User: Which surface does this nanobody cover on the Gfa-like protein from Pseudomonas batumici?

Target: MNNQTPHATGTCRCGQVTFETHCGPVITSACHCVGCQKMSSSAFSLTALFPAEGFVITQGIPVIGGLHGTTRHFFCPYCLTWLFTRPAGNEAYIGVRSSLLDNPEHYAPFMETWTREKLSWANTGALVSYEAFPEPQDYPALMAQFSQR

Starting nanobody: QVQLVESGGGSVQAGGSLRLSCAASGSTSSIYVMGWFRQAPGKEREGVAALSTIDGKTYYANSVKGRFTVSLDNAKNTVYLQMNSLKPEDTALYYCAALKSEFVEYWFLGAVNYWGQGTQVTVSA

The two are predicted to dock like this:
């Protein structure tokens, strides 16, 4: 089995920034926190988490915005689409806004976080739910469960 | 820029205890998580215990909860692993590790920045 094409491609709303991944996501999630609601102008944000090693910008130059603490959020400089997030101090993973990927139906949220701030009418279809976050030591099992879907 | 040196490994019978130490030196001010991994022969390296240097919270793999305790002596830049009620399946090479990210989930995913050389722990039946 030889999968030499990119796993996924994506773009901002205006098309000026494009990117691709060469591995599948390790987990997909929705976050209901108020910060994500404001950043996305939506009931929740959507993330597909990828190994950063396989992620590449193929066109354009994103800008950093929406800073809180040391987390870096990246946007298209023209249309201001929120594209992806790089966790501070670790370059192993990148959180891509799932709706920007081609075939976004493939990236339905597996888990959801910060449900304590969830709008009561906002249903994600996630299989697991957390009032805040999963315990850190449980992430390997969650990712294994995700990969078996 | 960070050097981690483990000590305290050895052999013990099942049910026994050991205490591992890890002295950190160098540019330690950017380290947010410290603790321990282990690797048994033929198995993948796994996170055992993590301690946040920001708030002191500790996190443990499910296989060691209640038996192992991680602690930090800030004055000595030394992290410890107290291992009680040891079992043969705890036999492994134990590594001290350090992570520059405050997000502890990266620890358990193995995405850490600095590793020690390892110290052997052998638990006989």
């Amino acid at each position: 089995m030889n999968n030499q094409t990119p796993h996924a491609t994506g773009t901002c709303r205006c098309g000026q920034v494009t990117f691709e991944t060469h591995c599948g996501p390790v987990i997909t999630s929705a976050c209901h926190c108020v910060g994500c609601q404001k950043m996305s102008s939506s009931a929740f944000s959507l993330t597909a988490l990828f190994p950063a090693e396989g992620f590449v910008i193929t066109q354009g130059i994103p800008v950093i915005g929406g800073l809180h603490g040391t987390t870096r959020h990246f946007f298209c400089p023209y249309c201001l689409t929120w594209l992806f997030t790089r966790p501070a101090g670790n370059e192993a993973y990148i959180g891509v806004r799932s709706s920007l990927l081609d075939n976004p139906e493939h990236y339905a949220p597996f888990m959801e976080t910060w449900t304590r701030e969830k709008l009561s009418w906002a249903n994600t279809g996630a299989l697991v739910s957390y009032e805040a976050f999963p315990e850190p030591q449980d992430y390997p099992a969650l990712m294994a469960q995700f990969s078996q879907r | 820029q960070v050097q981690l040196v483990e000590s305290g490994g050895g052999s013990v019978q099942a049910g026994g205890s050991l205490r591992l130490s890890c002295a950190a030196s160098g540019s330690t001010s950017s380290i947010y998580v410290m603790g321990w991994f282990r690797q048994a022969p033929g198995k993948e390296r796994e996170g055992v215990a993590a301690l946040s240097t920001i708030d002191g919270k500790t996190y443990y793999a499910n296989s060691v909860k209640g038996r192992f305790t991680v602690s930090l002596d800030n004055a000595k830049n030394t992290v410890y692993l107290q291992m009680n009620s040891l079992k043969p399946e705890d036999t492994a090479l134990y590594y001290c590790a350090a992570l520059k990210s405050e997000f502890v989930e990266y620890w358990f995913l193995g995405a850490v920045n600095y590793w020690g050389q390892g110290t052997q722990v052998t638990v006989s039946a």

Model: It covers the target's P87–N90 loop, strand residue Y93, and a helical patch of P136, Q137, Y139, P140 and M143, mostly using CDR3. Nanobody numbering is sequential. All structures and binding changes here are computed, not measured.

User: Each round edits the best design so far, beginning with K100S/L109Y in CDR3. K100 grazes the target's G89, while L109 rests on its Y93, Y139 and M143. What happens?

Model: The variant is predicted to bind far worse, with no reliable pose. Tyrosine may crowd leucine's site, though either edit could be responsible.

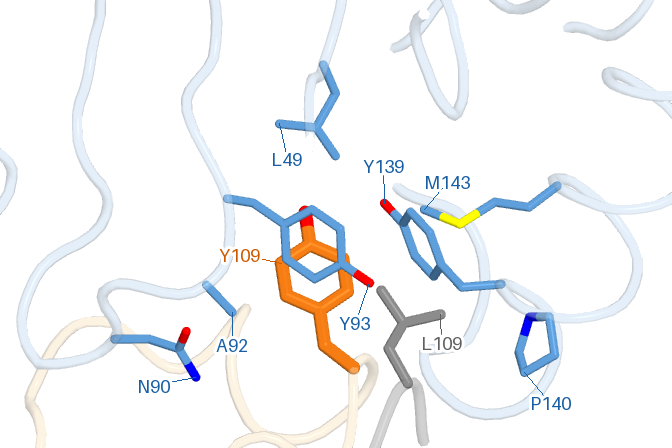
L109Y overlaid on the earlier pose near Y93, Y139 and M143, with the old side chain gray, the new orange and target residues blue. These views use one predicted model apiece and draw its polar contacts as dashes; the description keeps to bonds found in a majority of the models.

User: And K100E/L109Y, replacing those same residues?

Model: Again there is a large predicted loss and no dependable pose. The shared tyrosine is a suspect, but both variants also remove the lysine.

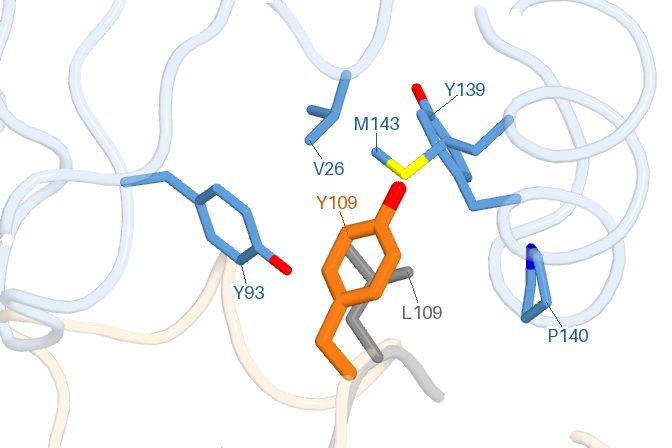
L109Y overlaid on the earlier pose near Y93, Y139, P140 and M143.

User: In CDR3, S101 touches the target's G89 and V104 its P136. What about S101Y/V104Y?

Model: Predicted binding is much weaker, and the placement is uncertain. Two large rings may not fit where small side chains sat.

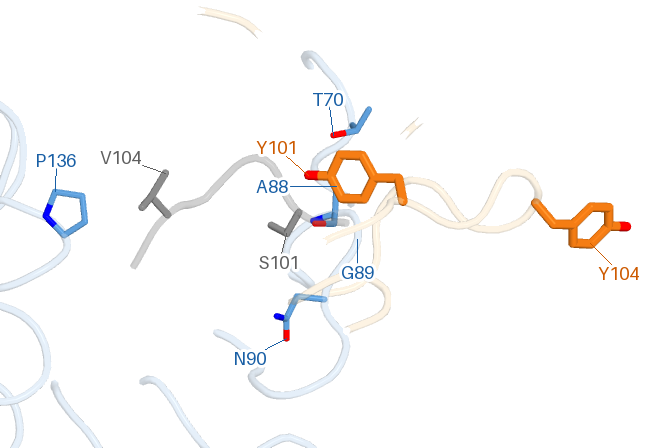
S101Y/V104Y overlaid on the earlier pose near G89 and P136.

User: Y59 in CDR2 leans on the target's P136, and E105 in CDR3 on P136 and Y139. How does Y59A/E105Y fare?

Model: The predicted effect is strongly negative, with no trustworthy pose. Losing a ring at 59 or adding one at 105 could each disturb the fit around P136.

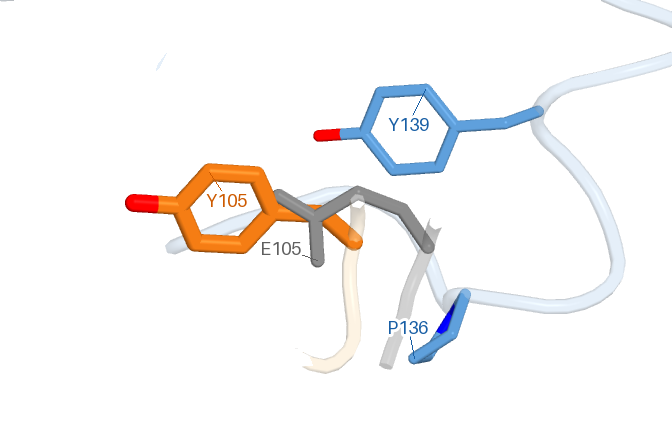
E105Y overlaid on the earlier pose near P136 and Y139.

User: What of F108Q/A111K in CDR3? F108 covers the target's P136, Q137 and P140, and A111's backbone hydrogen-bonds to its N90.

Model: The pair is predicted to diminish binding sharply, and no clear pose emerges. Glutamine may cover the prolines poorly, or lysine may lack room.

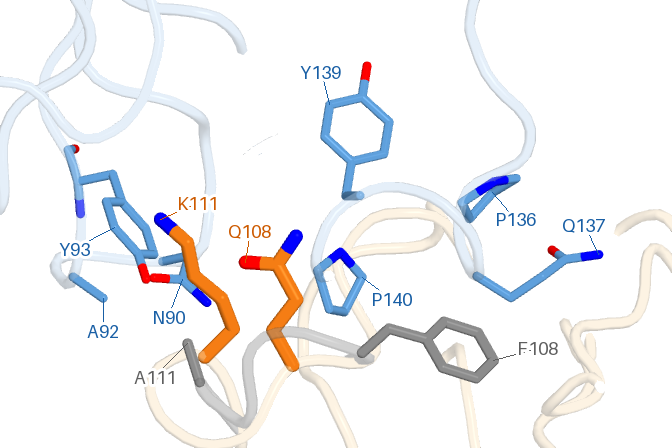
F108Q/A111K overlaid on the earlier pose near N90, P136, Q137 and P140.

User: And F108W/A111G, at the same two sites?

Model: Predicted binding is about unchanged, so the starting design stays. W108 keeps phenylalanine's partners, suggesting either ring serves. G111 loses the bond to N90, but the binder's L109 backbone and N113 gain hydrogen bonds to the target's Y93 and G89 backbone, respectively, perhaps compensating.

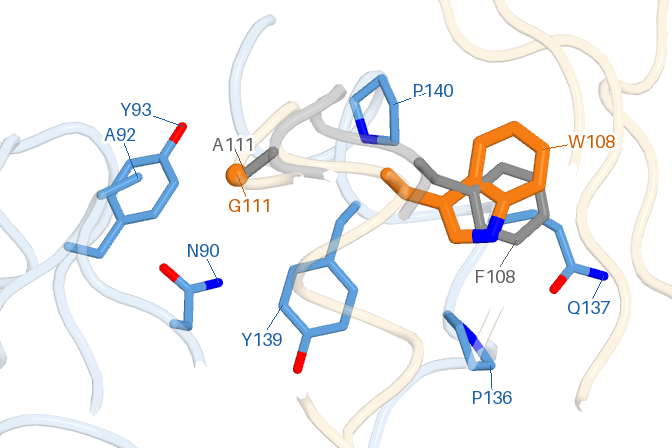
F108W/A111G near N90, Y93, P136, Q137 and P140.

User: What does E105F do alone, replacing the glutamate against the target's P136 and Y139?

Model: It is predicted to bind much worse, with no settled pose. A bulky nonpolar ring apparently suits this spot poorly.

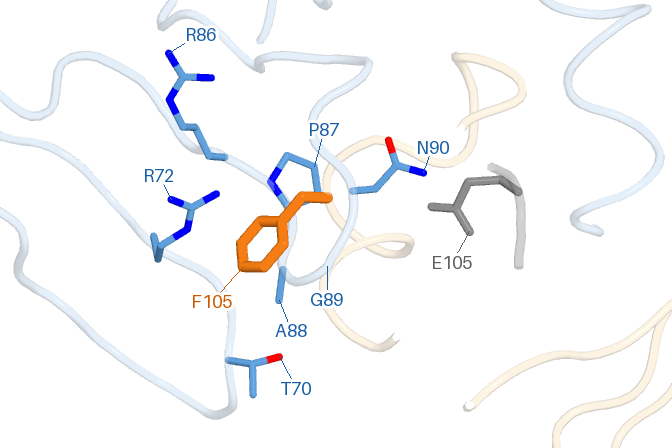
E105F overlaid on the earlier pose near T70, R72 and R86–N90.

User: How about Y59H, changing the tyrosine on the target's P136?

Model: That brings a predicted loss, and the pose is uncertain. Aromatic rings stack well on proline, and the smaller, more polar histidine may do so less effectively.

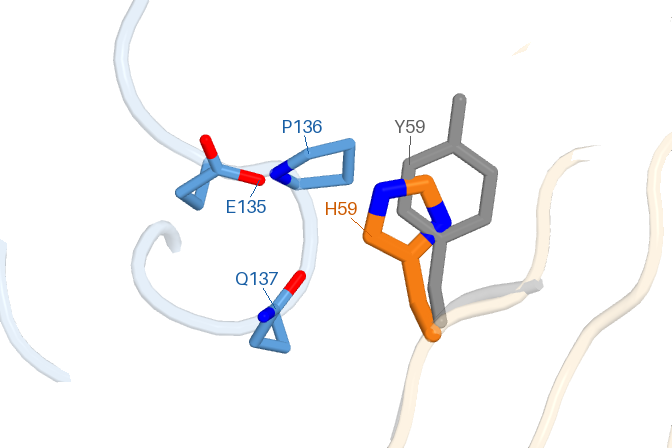
Y59H overlaid on the earlier pose near E135, P136 and Q137.

User: E105M/L109W changes the residues touching the target's P136, Y139, Y93 and M143. What follows?

Model: Predicted binding is far weaker, without a reliable pose. Tryptophan could overfill site 109, or methionine could lack polarity needed at 105.

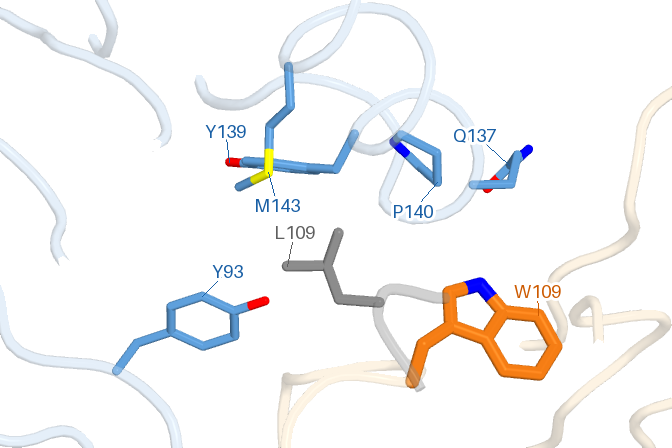
L109W overlaid on the earlier pose near Y93, Y139, P140 and M143.

User: What about E105Q, also beside the target's P136 and Y139?

Model: This edit is predicted to boost binding, and it is carried forward. Q105 touches the same residues, so contacts alone don't explain the gain. Glutamine keeps glutamate's shape and polarity without the charge, which may make it easier to bury.

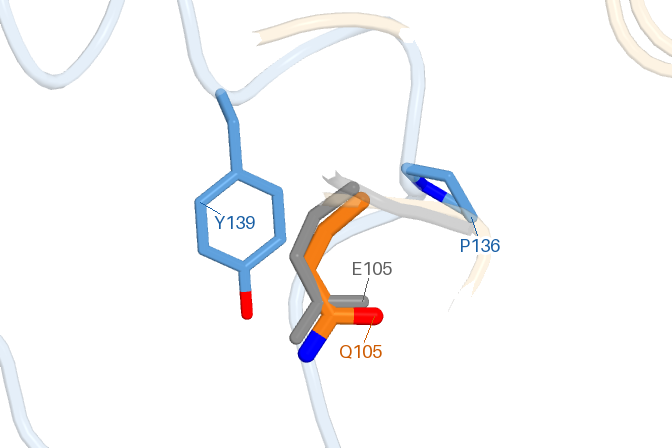
E105Q near P136 and Y139.

User: On that background, F108E replaces the ring over the target's P136, Q137 and P140. What is the result?

Model: The predicted loss is large, with no dependable pose. Since glutamine also fared badly and tryptophan was tolerated, both in pairs, this proline-rich patch probably favors a broad hydrophobic face.

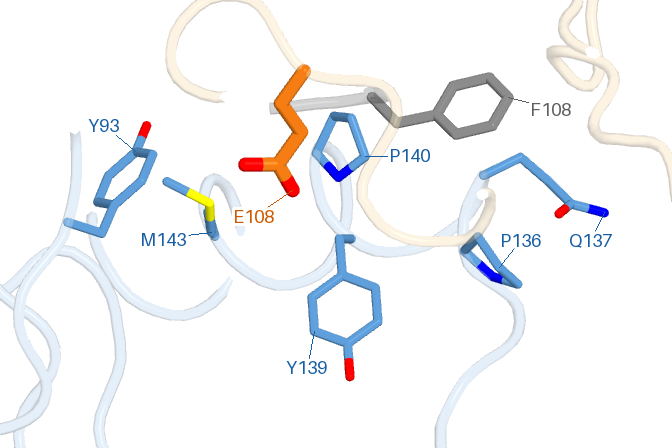
F108E overlaid on the earlier pose near P136, Q137 and P140.

User: And I54G/L109A? I54 in CDR2 has no lasting target contact. L109 touches the target's Y93, Y139 and M143, with a backbone hydrogen bond to Y93.

Model: The variant is predicted to bind better, and both edits join E105Q. G54 still makes no steady contact. A109 keeps the bond and touches Y93 and M143. The binder's Y106 leaves the target's P87 and gains L49 and Y139, while V104 and Q105 ease off P136. A smaller residue at 109 may let CDR3 resettle, though G54 could contribute.

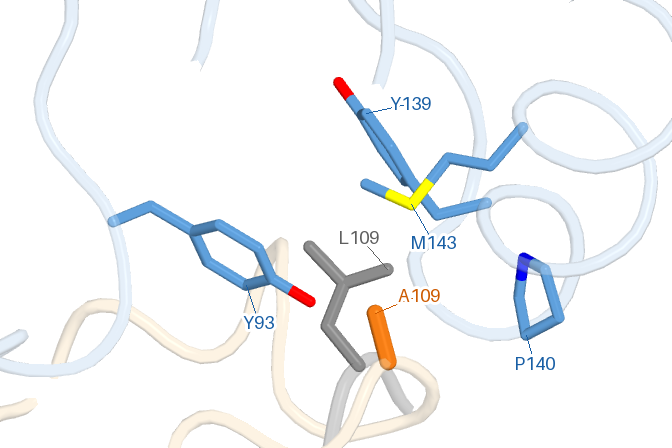
L109A near Y93, Y139, P140 and M143.

User: Y59 meets the target's P136, and A111 now rests on its Y93. How does Y59M/A111R do?

Model: The predicted effect is heavily negative, and the placement is unclear. Methionine gives up the ring and arginine, like lysine earlier, adds length and charge. Either might be the cause.

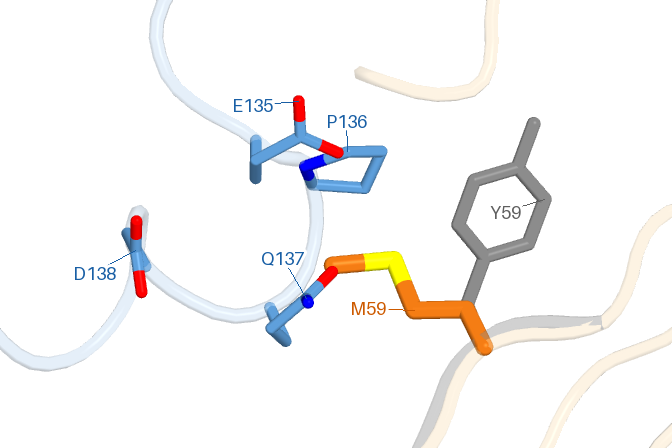
Y59M overlaid on the earlier pose near E135, P136, Q137 and D138.

User: What about V104P/A111G? V104 now only brushes the target's P136, while A111 lies against Y93.

Model: There is a predicted gain, and this becomes the best design so far. Both new residues touch the target only lightly. The binder's N113 gains a hydrogen bond to the target's E91, while F103 leaves P87. Proline restricts the backbone and glycine frees it, so loop shape may be the reason, but neither edit is tested alone.

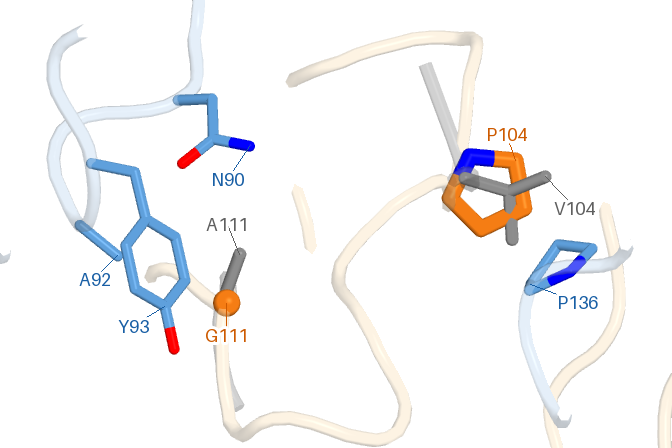
V104P/A111G near N90, A92, Y93 and P136.

User: In CDR3, L99 skims the target's G89, and Y106 sits on its L49, Y93 and Y139. What does L99F/Y106F do?

Model: It is predicted to bind far worse. F99 reaches the target's N90 and F106 keeps tyrosine's partners. The binder's E102 gains a hydrogen bond to T70, but those from Q105 to Y139 and N113 to E91 vanish. Extra bulk at 99 or the missing hydroxyl at 106 may shift the loop.

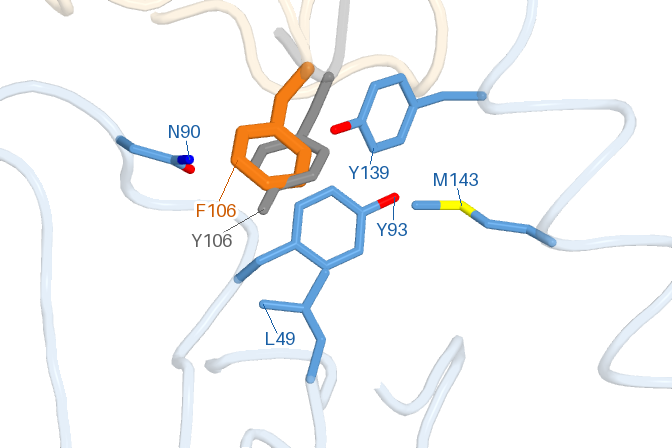
Y106F near L49, N90, Y93, Y139 and M143.

User: And Q105F/A109L? Q105 touches and hydrogen-bonds to the target's Y139. A109 touches M143, and its backbone bonds to Y93.

Model: Predicted binding is weaker. L109 keeps its backbone bond and spreads over Y93, Y139, P140 and M143, but F105 trades Y139 for the target's F133, and the binder's N113 loses its bond to E91. The added packing probably cannot repay the lost hydrogen bonds.

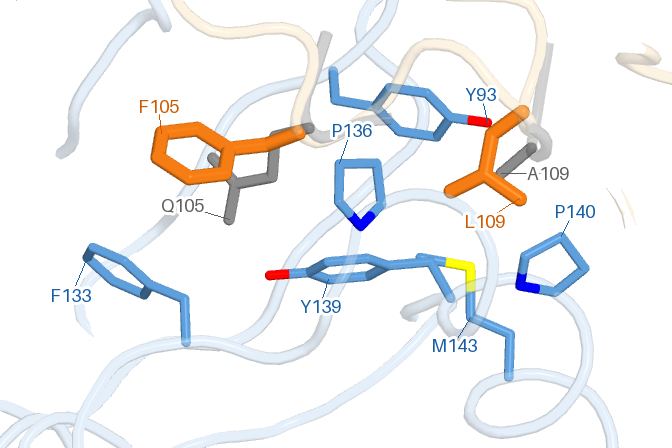
Q105F/A109L near Y93, F133, Y139, P140 and M143.

User: Which design is best overall?

Model: The one carrying I54G/V104P/E105Q/L109A/A111G is predicted to bind far better than the start, with a confidently modelled interface.

Final nanobody: QVQLVESGGGSVQAGGSLRLSCAASGSTSSIYVMGWFRQAPGKEREGVAALSTGDGKTYYANSVKGRFTVSLDNAKNTVYLQMNSLKPEDTALYYCAALKSEFPQYWFAGGVNYWGQGTQVTVSA

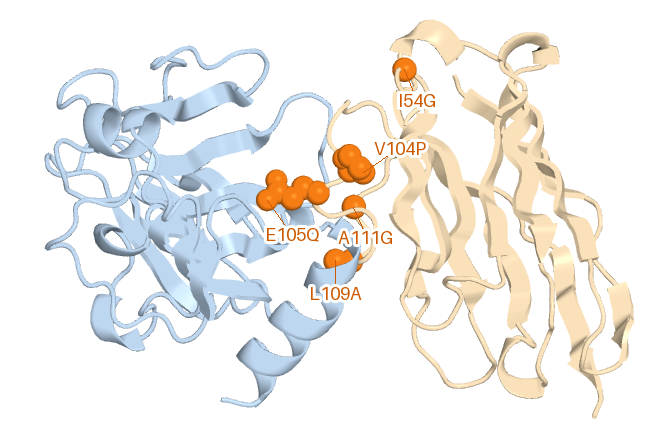
The final complex, with the target pale blue, the binder pale orange and side chains that differ from the start as orange spheres.

User: What does this target want from a binder?

Model: The predictions favor aromatic rings on its helical prolines: the binder's Y59 on P136, and F108, or possibly tryptophan, across P136, Q137 and P140. The binder's Y106 covers the target's L49, Y93 and Y139, while K100 and S101 rest on G89.

They also favor a neutral amide at binder position 105, bonding to the target's Y139, and N113 bonding to its E91 and G89 backbone. Small residues at 109 and 111, proline at 104 and glycine at 54 appear suitable, although all arrived in pairs.

They disfavor charge at 108, hydrophobic replacements at 105 and exchanging Y59. On evidence from paired edits, large rings at 109 and long, positively charged side chains at 111 are also best avoided.